# Nanobody design against a Planctomycetota HPt domain protein

The starting design is a nanobody modelled with its CDR2 and CDR3 loops against the helices of an HPt domain-containing protein from a Planctomycetota bacterium. Every structure and outcome here is computed, with no measured binding data involved.

Target: MLPTRTQPPPIHSSLASDPELGEMVAQFVAELPSRVAWLQRHLDAGDWESLRRATHRMKGAAGSHGFDGLTPHALRLETLLSEGGARKEITAAFQELVVHCRSVTTAAPD

Starting nanobody: QVQLVESGGGLVQAGGSLRLSCAASGLAFSEYDFGWFRQAPGKEREFVAAISWLGSTRYADSVKGRFTISRDNSKNTQYLQMNSLKPEDTAVYYCAASTWFLMVSASDADYWGQGTQVTVSS

Folding the sequences together gives this model.
Amino acid sequence: MLPTRTQPPPIHSSLASDPELGEMVAQFVAELPSRVAWLQRHLDAGDWESLRRATHRMKGAAGSHGFDGLTPHALRLETLLSEGGARKEITAAFQELVVHCRSVTTAAPD
Amino acid sequence: QVQLVESGGGLVQAGGSLRLSCAASGLAFSEYDFGWFRQAPGKEREFVAAISWLGSTRYADSVKGRFTISRDNSKNTQYLQMNSLKPEDTAVYYCAASTWFLMVSASDADYWGQGTQVTVSS
Repeated sequence: MLPTRTQPPPIHSSLASDPELGEMVAQFVAELPSRVAWLQRHLDAGDWESLRRATHRMKGAAGSHGFDGLTPHALRLETLLSEGGARKEITAAFQELVVHCRSVTTAAPD
Repeated sequence: QVQLVESGGGLVQAGGSLRLSCAASGLAFSEYDFGWFRQAPGKEREFVAAISWLGSTRYADSVKGRFTISRDNSKNTQYLQMNSLKPEDTAVYYCAASTWFLMVSASDADYWGQGTQVTVSS
């Protein structure tokens, strides 16, 4: 029997309904799985500096595309990478970021 | 060690075309996003176009439909094709590179070129 995983609620963009910025939000969401795969490769390789730089950029990009729900998770991972956190802690923070990245949506909130 | 070198600028009459190139060295080209910014005298540097490592593109409204950004990973070069040029396109054009995500502002860039002058005469 597989353990039940807690899924975060959908993360909506504050800009999803903006007629000029909605396309930008959709591009961000469409590219996100590939960007997460890039982060995963660097985590697996132990390339903490590349992972830190990309996580910093992810935090900024998420905010500018209206996904404030992602920024705390990116901040936690970035902080661990900057302060030399243990691999176990870095891996756990990375997994939290990934779970939340998978919860983003272009849909407007109900 | 990272170098971005622009070329292709010059003087052109309104309605004409130019193609800018930005050759990159010292980086893993296929893993970078690239962009173009421009700065006219007395104005702030403004976003023109960007292309992601996955091929997604973005354009400023003022150039949409007239300019096309592209990249050729085999030549470590990105391009800006500028058609239907107007005098208001006159500026120094800068190539920019970022290790992540499509650029929306100058603060997103990790590396910059030296710039190439584009002058559009009326």

Numbering is sequential along each chain, not an antibody scheme. In CDR3, W100 lies against target R35, W38, L39, A54, R57 and M58, with F101 beside it on R35. In CDR2, S52 and S56 hydrogen-bond to target E31. Nanobody D33 and D110 form salt bridges with target R35 and R57, respectively.

## Round 1: S to T at position 52, T to G at position 99

Quick pass on this pair: it seems to hurt predicted binding badly. The variant has no reliable pose. Threonine keeps the hydroxyl that position 52 offers target E31, while glycine may loosen CDR3 near target R57, but their effects cannot be separated.

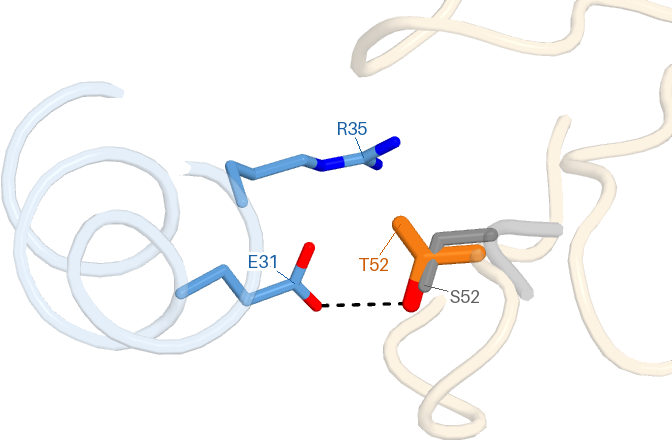
S to T at position 52 near target E31 and R35, with old side chains gray, new ones orange and target residues blue. The close-ups each come from a single predicted structure, whose polar contacts are dashed; the text counts only contacts that most of the models share.

## Round 2: R to T at position 58, W to Y at position 100

It would seem that these mutations leave predicted affinity lower. No dependable pose emerges. Threonine shortens a side chain that rested on target M24, and tyrosine brings a hydroxyl to a largely nonpolar patch. Either could matter.

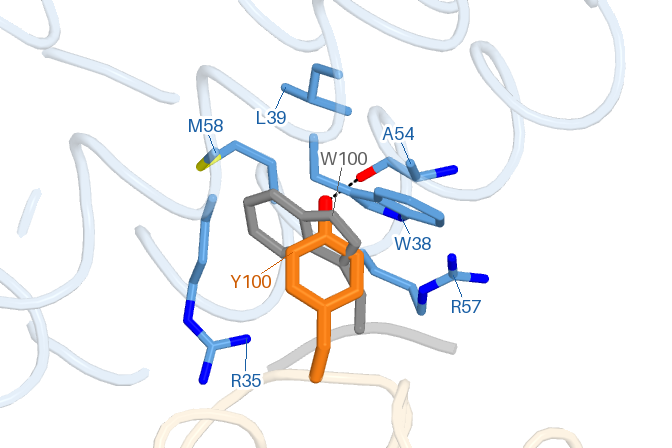
W to Y at position 100 with target R35, W38, L39, A54, R57 and M58.

## Round 3: E to I at position 31, D to Q at position 110

This variant is predicted to bind about equally, and the start remains the current lead. The pose changes, however. Nanobody position 31 in CDR1 goes from grazing target W38 and R41 to lying against L32, R102 and V104. Q110 gives up the salt bridge to target R57.

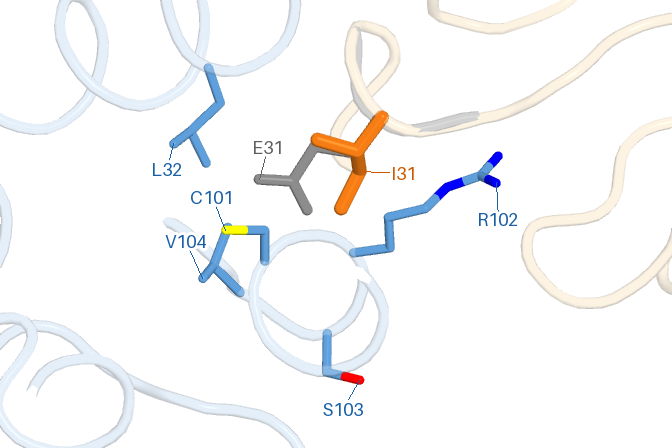
E to I at position 31 near target L32, R102 and V104, with the old nanobody laid onto the new pose.

## Round 4: W to F at position 100, F to W at position 101

Quick pass on this swap: it seems to help predicted binding greatly, and the variant becomes the current lead. F100 keeps the old tryptophan's partners except target R57, and adds a backbone hydrogen bond to R35. W101 extends beyond target R35 to F28, E31 and L32.

Nanobody W53 also gains a hydrogen bond to target S34, and M103 meets target H65. Plausibly, the smaller ring seats better at 100 while the larger covers more helix at 101, though the credit belongs to the pair.

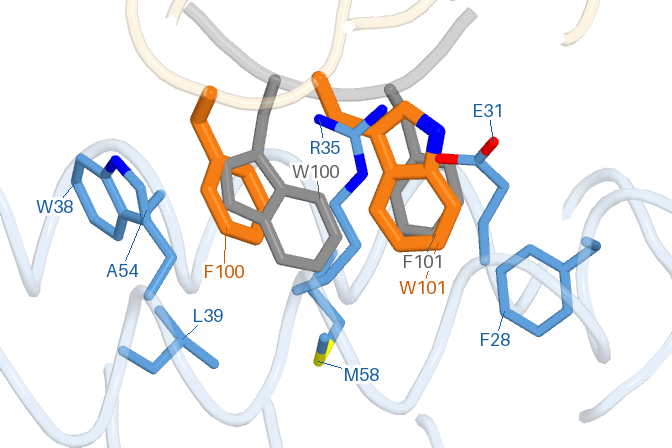
W to F at position 100 and F to W at position 101 with target F28, R35, W38 and M58.

## Round 5: L to M at position 54, S to I at position 56

It would seem that these CDR2 mutations leave predicted affinity much lower. M54 touches target E31 but no longer S34. I56 lies against target Q27 and E31, but cannot make serine's hydrogen bond. Trading a carboxylate's polar partner for hydrocarbon is a likely cost.

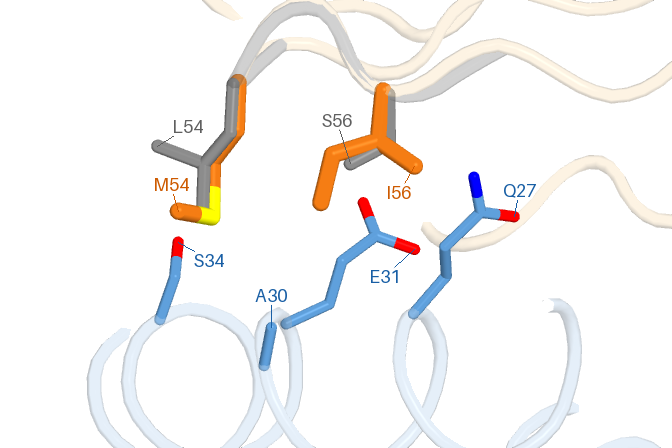
L to M at position 54 and S to I at position 56 with target Q27, E31 and S34.

## Round 6: S to R at position 98, A to P at position 106

This variant is predicted to bind far worse. S98 hydrogen-bonds to target R57, whereas R98 puts a positive charge beside it, suggesting repulsion. Position 106 has no stable contact either way, although proline could reshape CDR3. The W53 bond to target S34 and the M103 contact with target H65 both disappear.

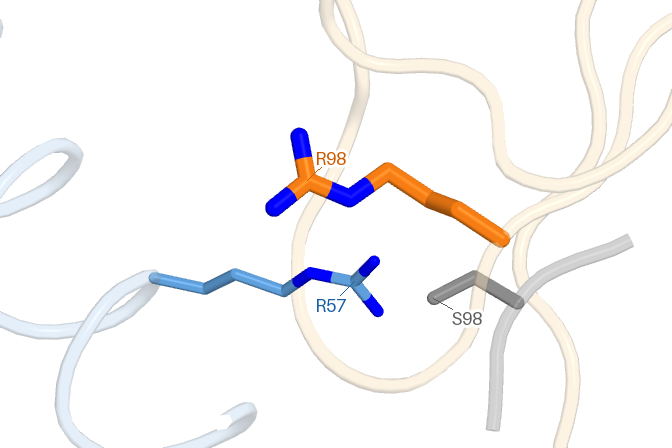
S to R at position 98 beside target R57.

## Round 7: S to G at position 56, F to Y at position 100

Quick pass on this pair: it seems to hurt predicted binding severely. The pose is unresolved. Glycine removes a hydroxyl that bonds to target E31, while tyrosine adds one where F100 meets target L39, A54 and M58, perhaps without a partner.

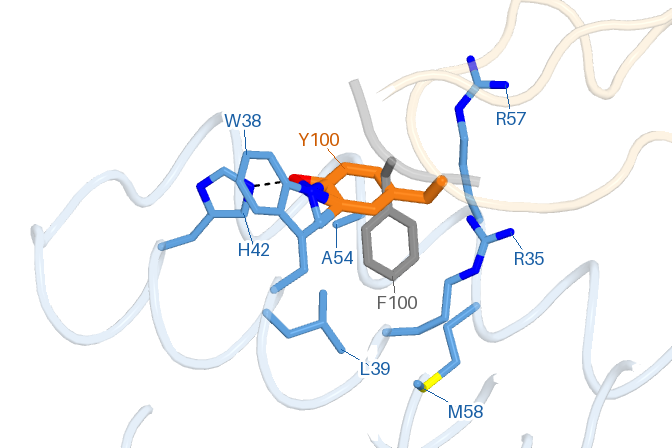
F to Y at position 100 among target W38, L39, A54 and M58.

## Round 8: W to S at position 53, T to I at position 99

It would seem that these mutations leave predicted affinity far lower. W53 covers target S34, R35 and W38, whereas serine only brushes R35. I99 touches target W38 but lacks threonine's backbone hydrogen bond to it. Losing the broad ring probably contributes.

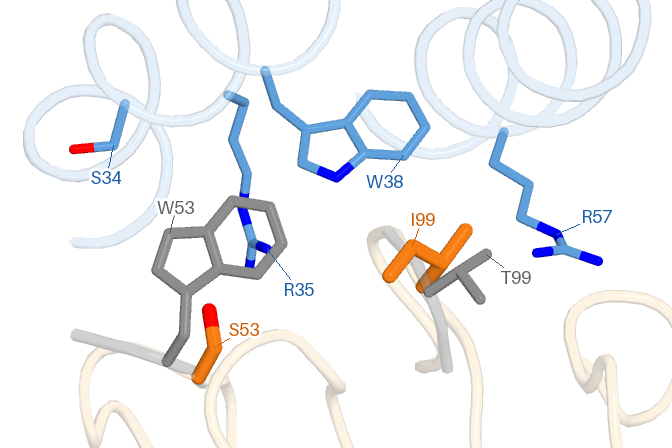
W to S at position 53 and T to I at position 99 with target S34, R35 and W38.

## Round 9: S to H at position 52, S to W at position 107

This variant is predicted to bind much worse. It finds no trustworthy pose. Both mutations put rings in place of serines, one bonded to target E31 and the other skimming R57, so crowding is possible.

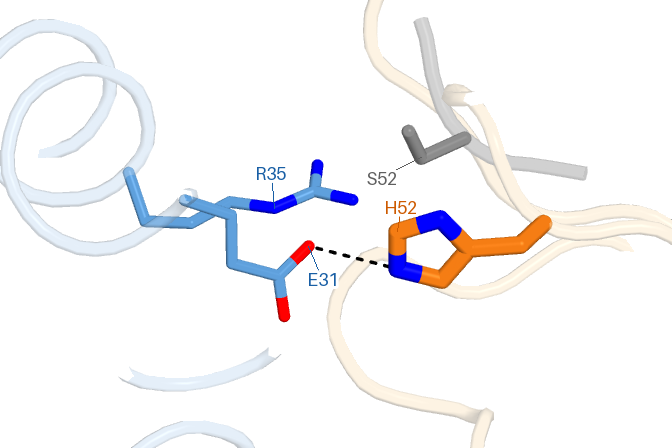
S to H at position 52 near target E31 and R35.

## Round 10: L to H at position 54, D to Q at position 108

Quick pass on this pair: it seems to hurt predicted binding sharply. In the current lead, L54 rests on target E31 and S34, and D108 makes a backbone hydrogen bond to target R57. With no reliable pose for the variant, the cause stays open.

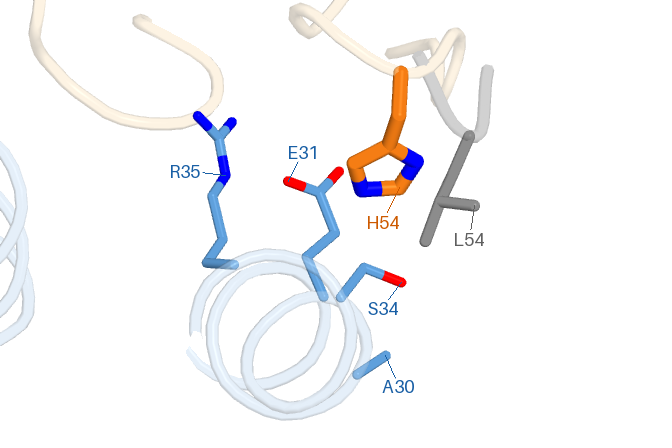
L to H at position 54 near target A30, E31 and S34.

## Round 11: R to I at position 58, T to N at position 99

It would seem that these mutations leave predicted affinity much lower. The placement is again uncertain. Nanobody R58 touches target M24 and hydrogen-bonds to H65, a bond isoleucine's side chain cannot make. Asparagine keeps position 99 polar, and its share is unknown.

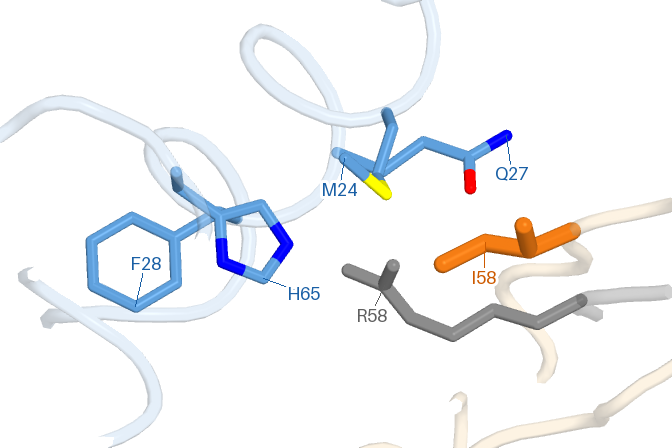
R to I at position 58 near target M24 and H65.

## Round 12: T to L at position 99, W to F at position 101

This variant is predicted to bind far worse. L99 loses the backbone hydrogen bond to target W38. F101 keeps target F28 and R35 but exchanges E31 and L32 for R57, M58 and A61. The W53 bond to target S34 also goes, suggesting that the loops sit differently.

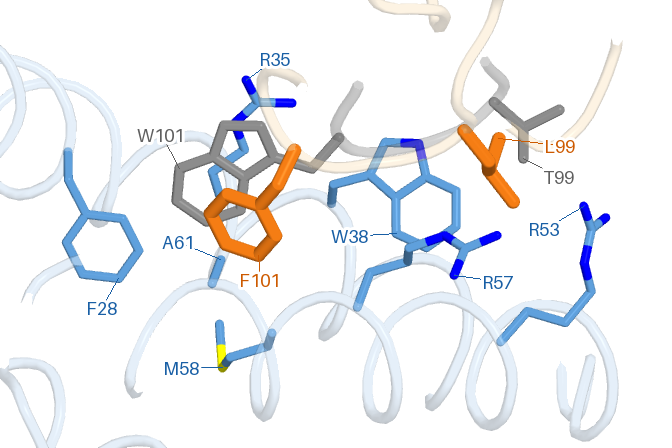
T to L at position 99 and W to F at position 101 with target F28, R35, W38 and M58.

## Round 13: F to W at position 100, S to Q at position 107

Quick pass on this pair: it seems to hurt predicted binding heavily. W100 reaches target A54, R57 and M58 but loses R35, W38 and L39. Position 107 only grazes target R57 before and after. Tryptophan may be too bulky here alongside W101.

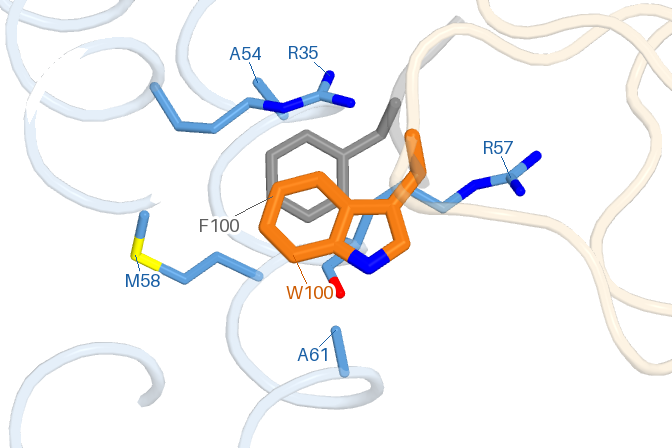
F to W at position 100 near target A54, R57 and M58, with the old nanobody laid onto the new pose.

## Round 14: T to V at position 57, D to F at position 110

It would seem that these mutations leave predicted affinity far lower. Nanobody position 57 stays marginal against target Q27. F110 lies against target R53 and R57 but forfeits aspartate's salt bridges to both. A new bridge from nanobody D108 to target R57 apparently does not compensate.

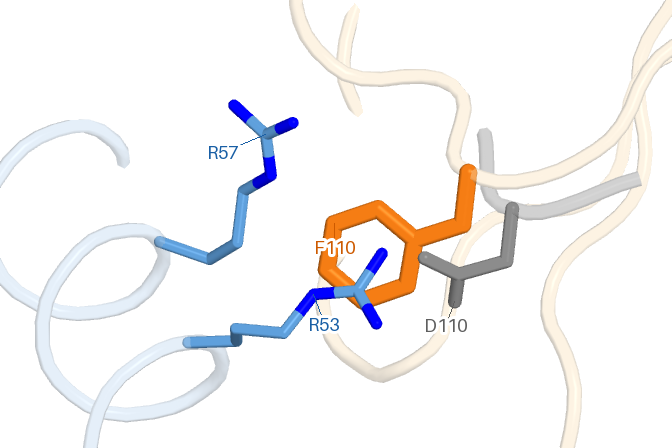
D to F at position 110 with target R53 and R57.

## Round 15: S to T at position 52, T to N at position 99

This variant is predicted to bind better and becomes the current lead. T52 keeps the hydrogen bond to target E31 and adds packing against it, presumably through its methyl group. N99 keeps the backbone bond to target W38 and gains a hydrogen bond to R57.

Both mutations appear earlier in much weaker predictions, in rounds 1 and 11. Their partner mutations, or the different background in round 1, may explain the contrast.

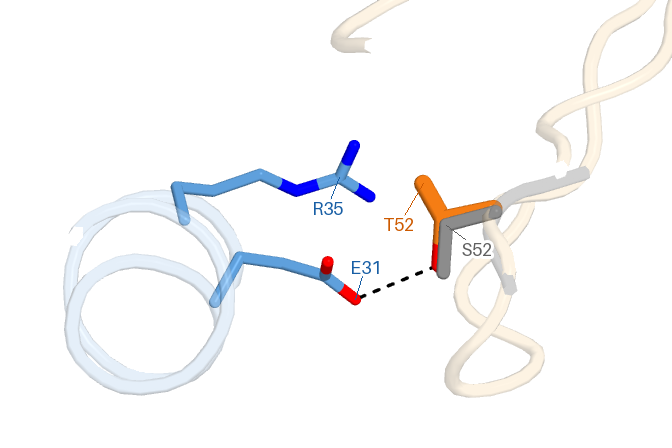
S to T at position 52 with target E31 and R35.

## Round 16: F to Y at position 100, D to E at position 110

Quick pass on this pair: it seems to hurt predicted binding greatly. No convincing pose results. Glutamate keeps the charge facing target R53 and R57 but lengthens the reach. Every variant carrying Y100 has lacked a reliable pose, which points to its hydroxyl, though it is never tested alone.

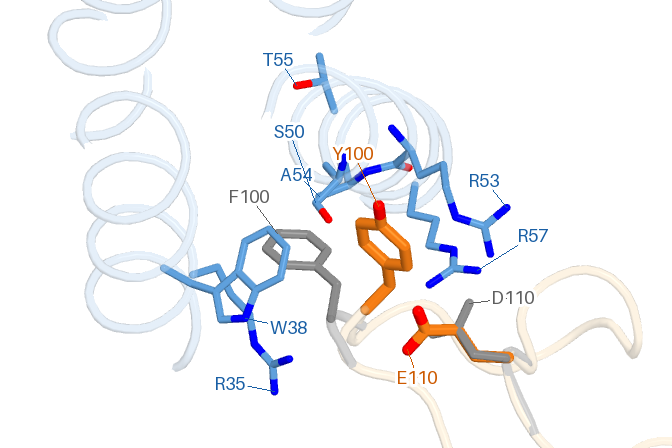
F to Y at position 100 and D to E at position 110 near target W38, R53 and R57, with the variant laid onto the earlier design's pose.

## Final design

The best design comes from round 15 and carries T52, N99, F100 and W101. It is predicted to bind far better than the start, with a confidently modelled interface.

Final nanobody: QVQLVESGGGLVQAGGSLRLSCAASGLAFSEYDFGWFRQAPGKEREFVAAITWLGSTRYADSVKGRFTISRDNSKNTQYLQMNSLKPEDTAVYYCAASNFWLMVSASDADYWGQGTQVTVSS

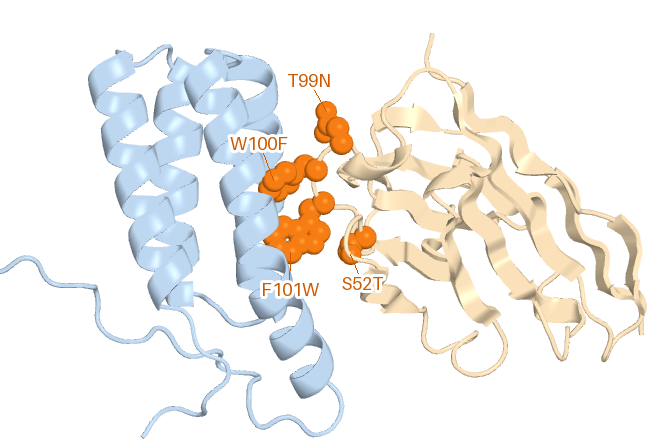
The final complex, with the target pale blue, the nanobody pale orange and side chains that differ from the start as orange spheres.

## What the target wants

The predictions favor an aromatic core: F100 against target W38, L39, A54 and M58, W101 against target F28 and L32, and W53 across target S34, R35 and W38.

Around it, they favor small hydroxyl side chains at nanobody positions 52 and 56 for target E31, and polar S98 and N99 for target R57. Nanobody D33 pairs with target R35, D110 with target R53 and R57, and R58 reaches target M24 and H65.

Because mutations come in pairs, the cautions are inferences. The predictions argue against tyrosine at 100, tryptophan at both 100 and 101, shrinking W53, adding positive charge beside target R57, and replacing the polar side chains at 56, 58, 99 or 110 with hydrophobic ones.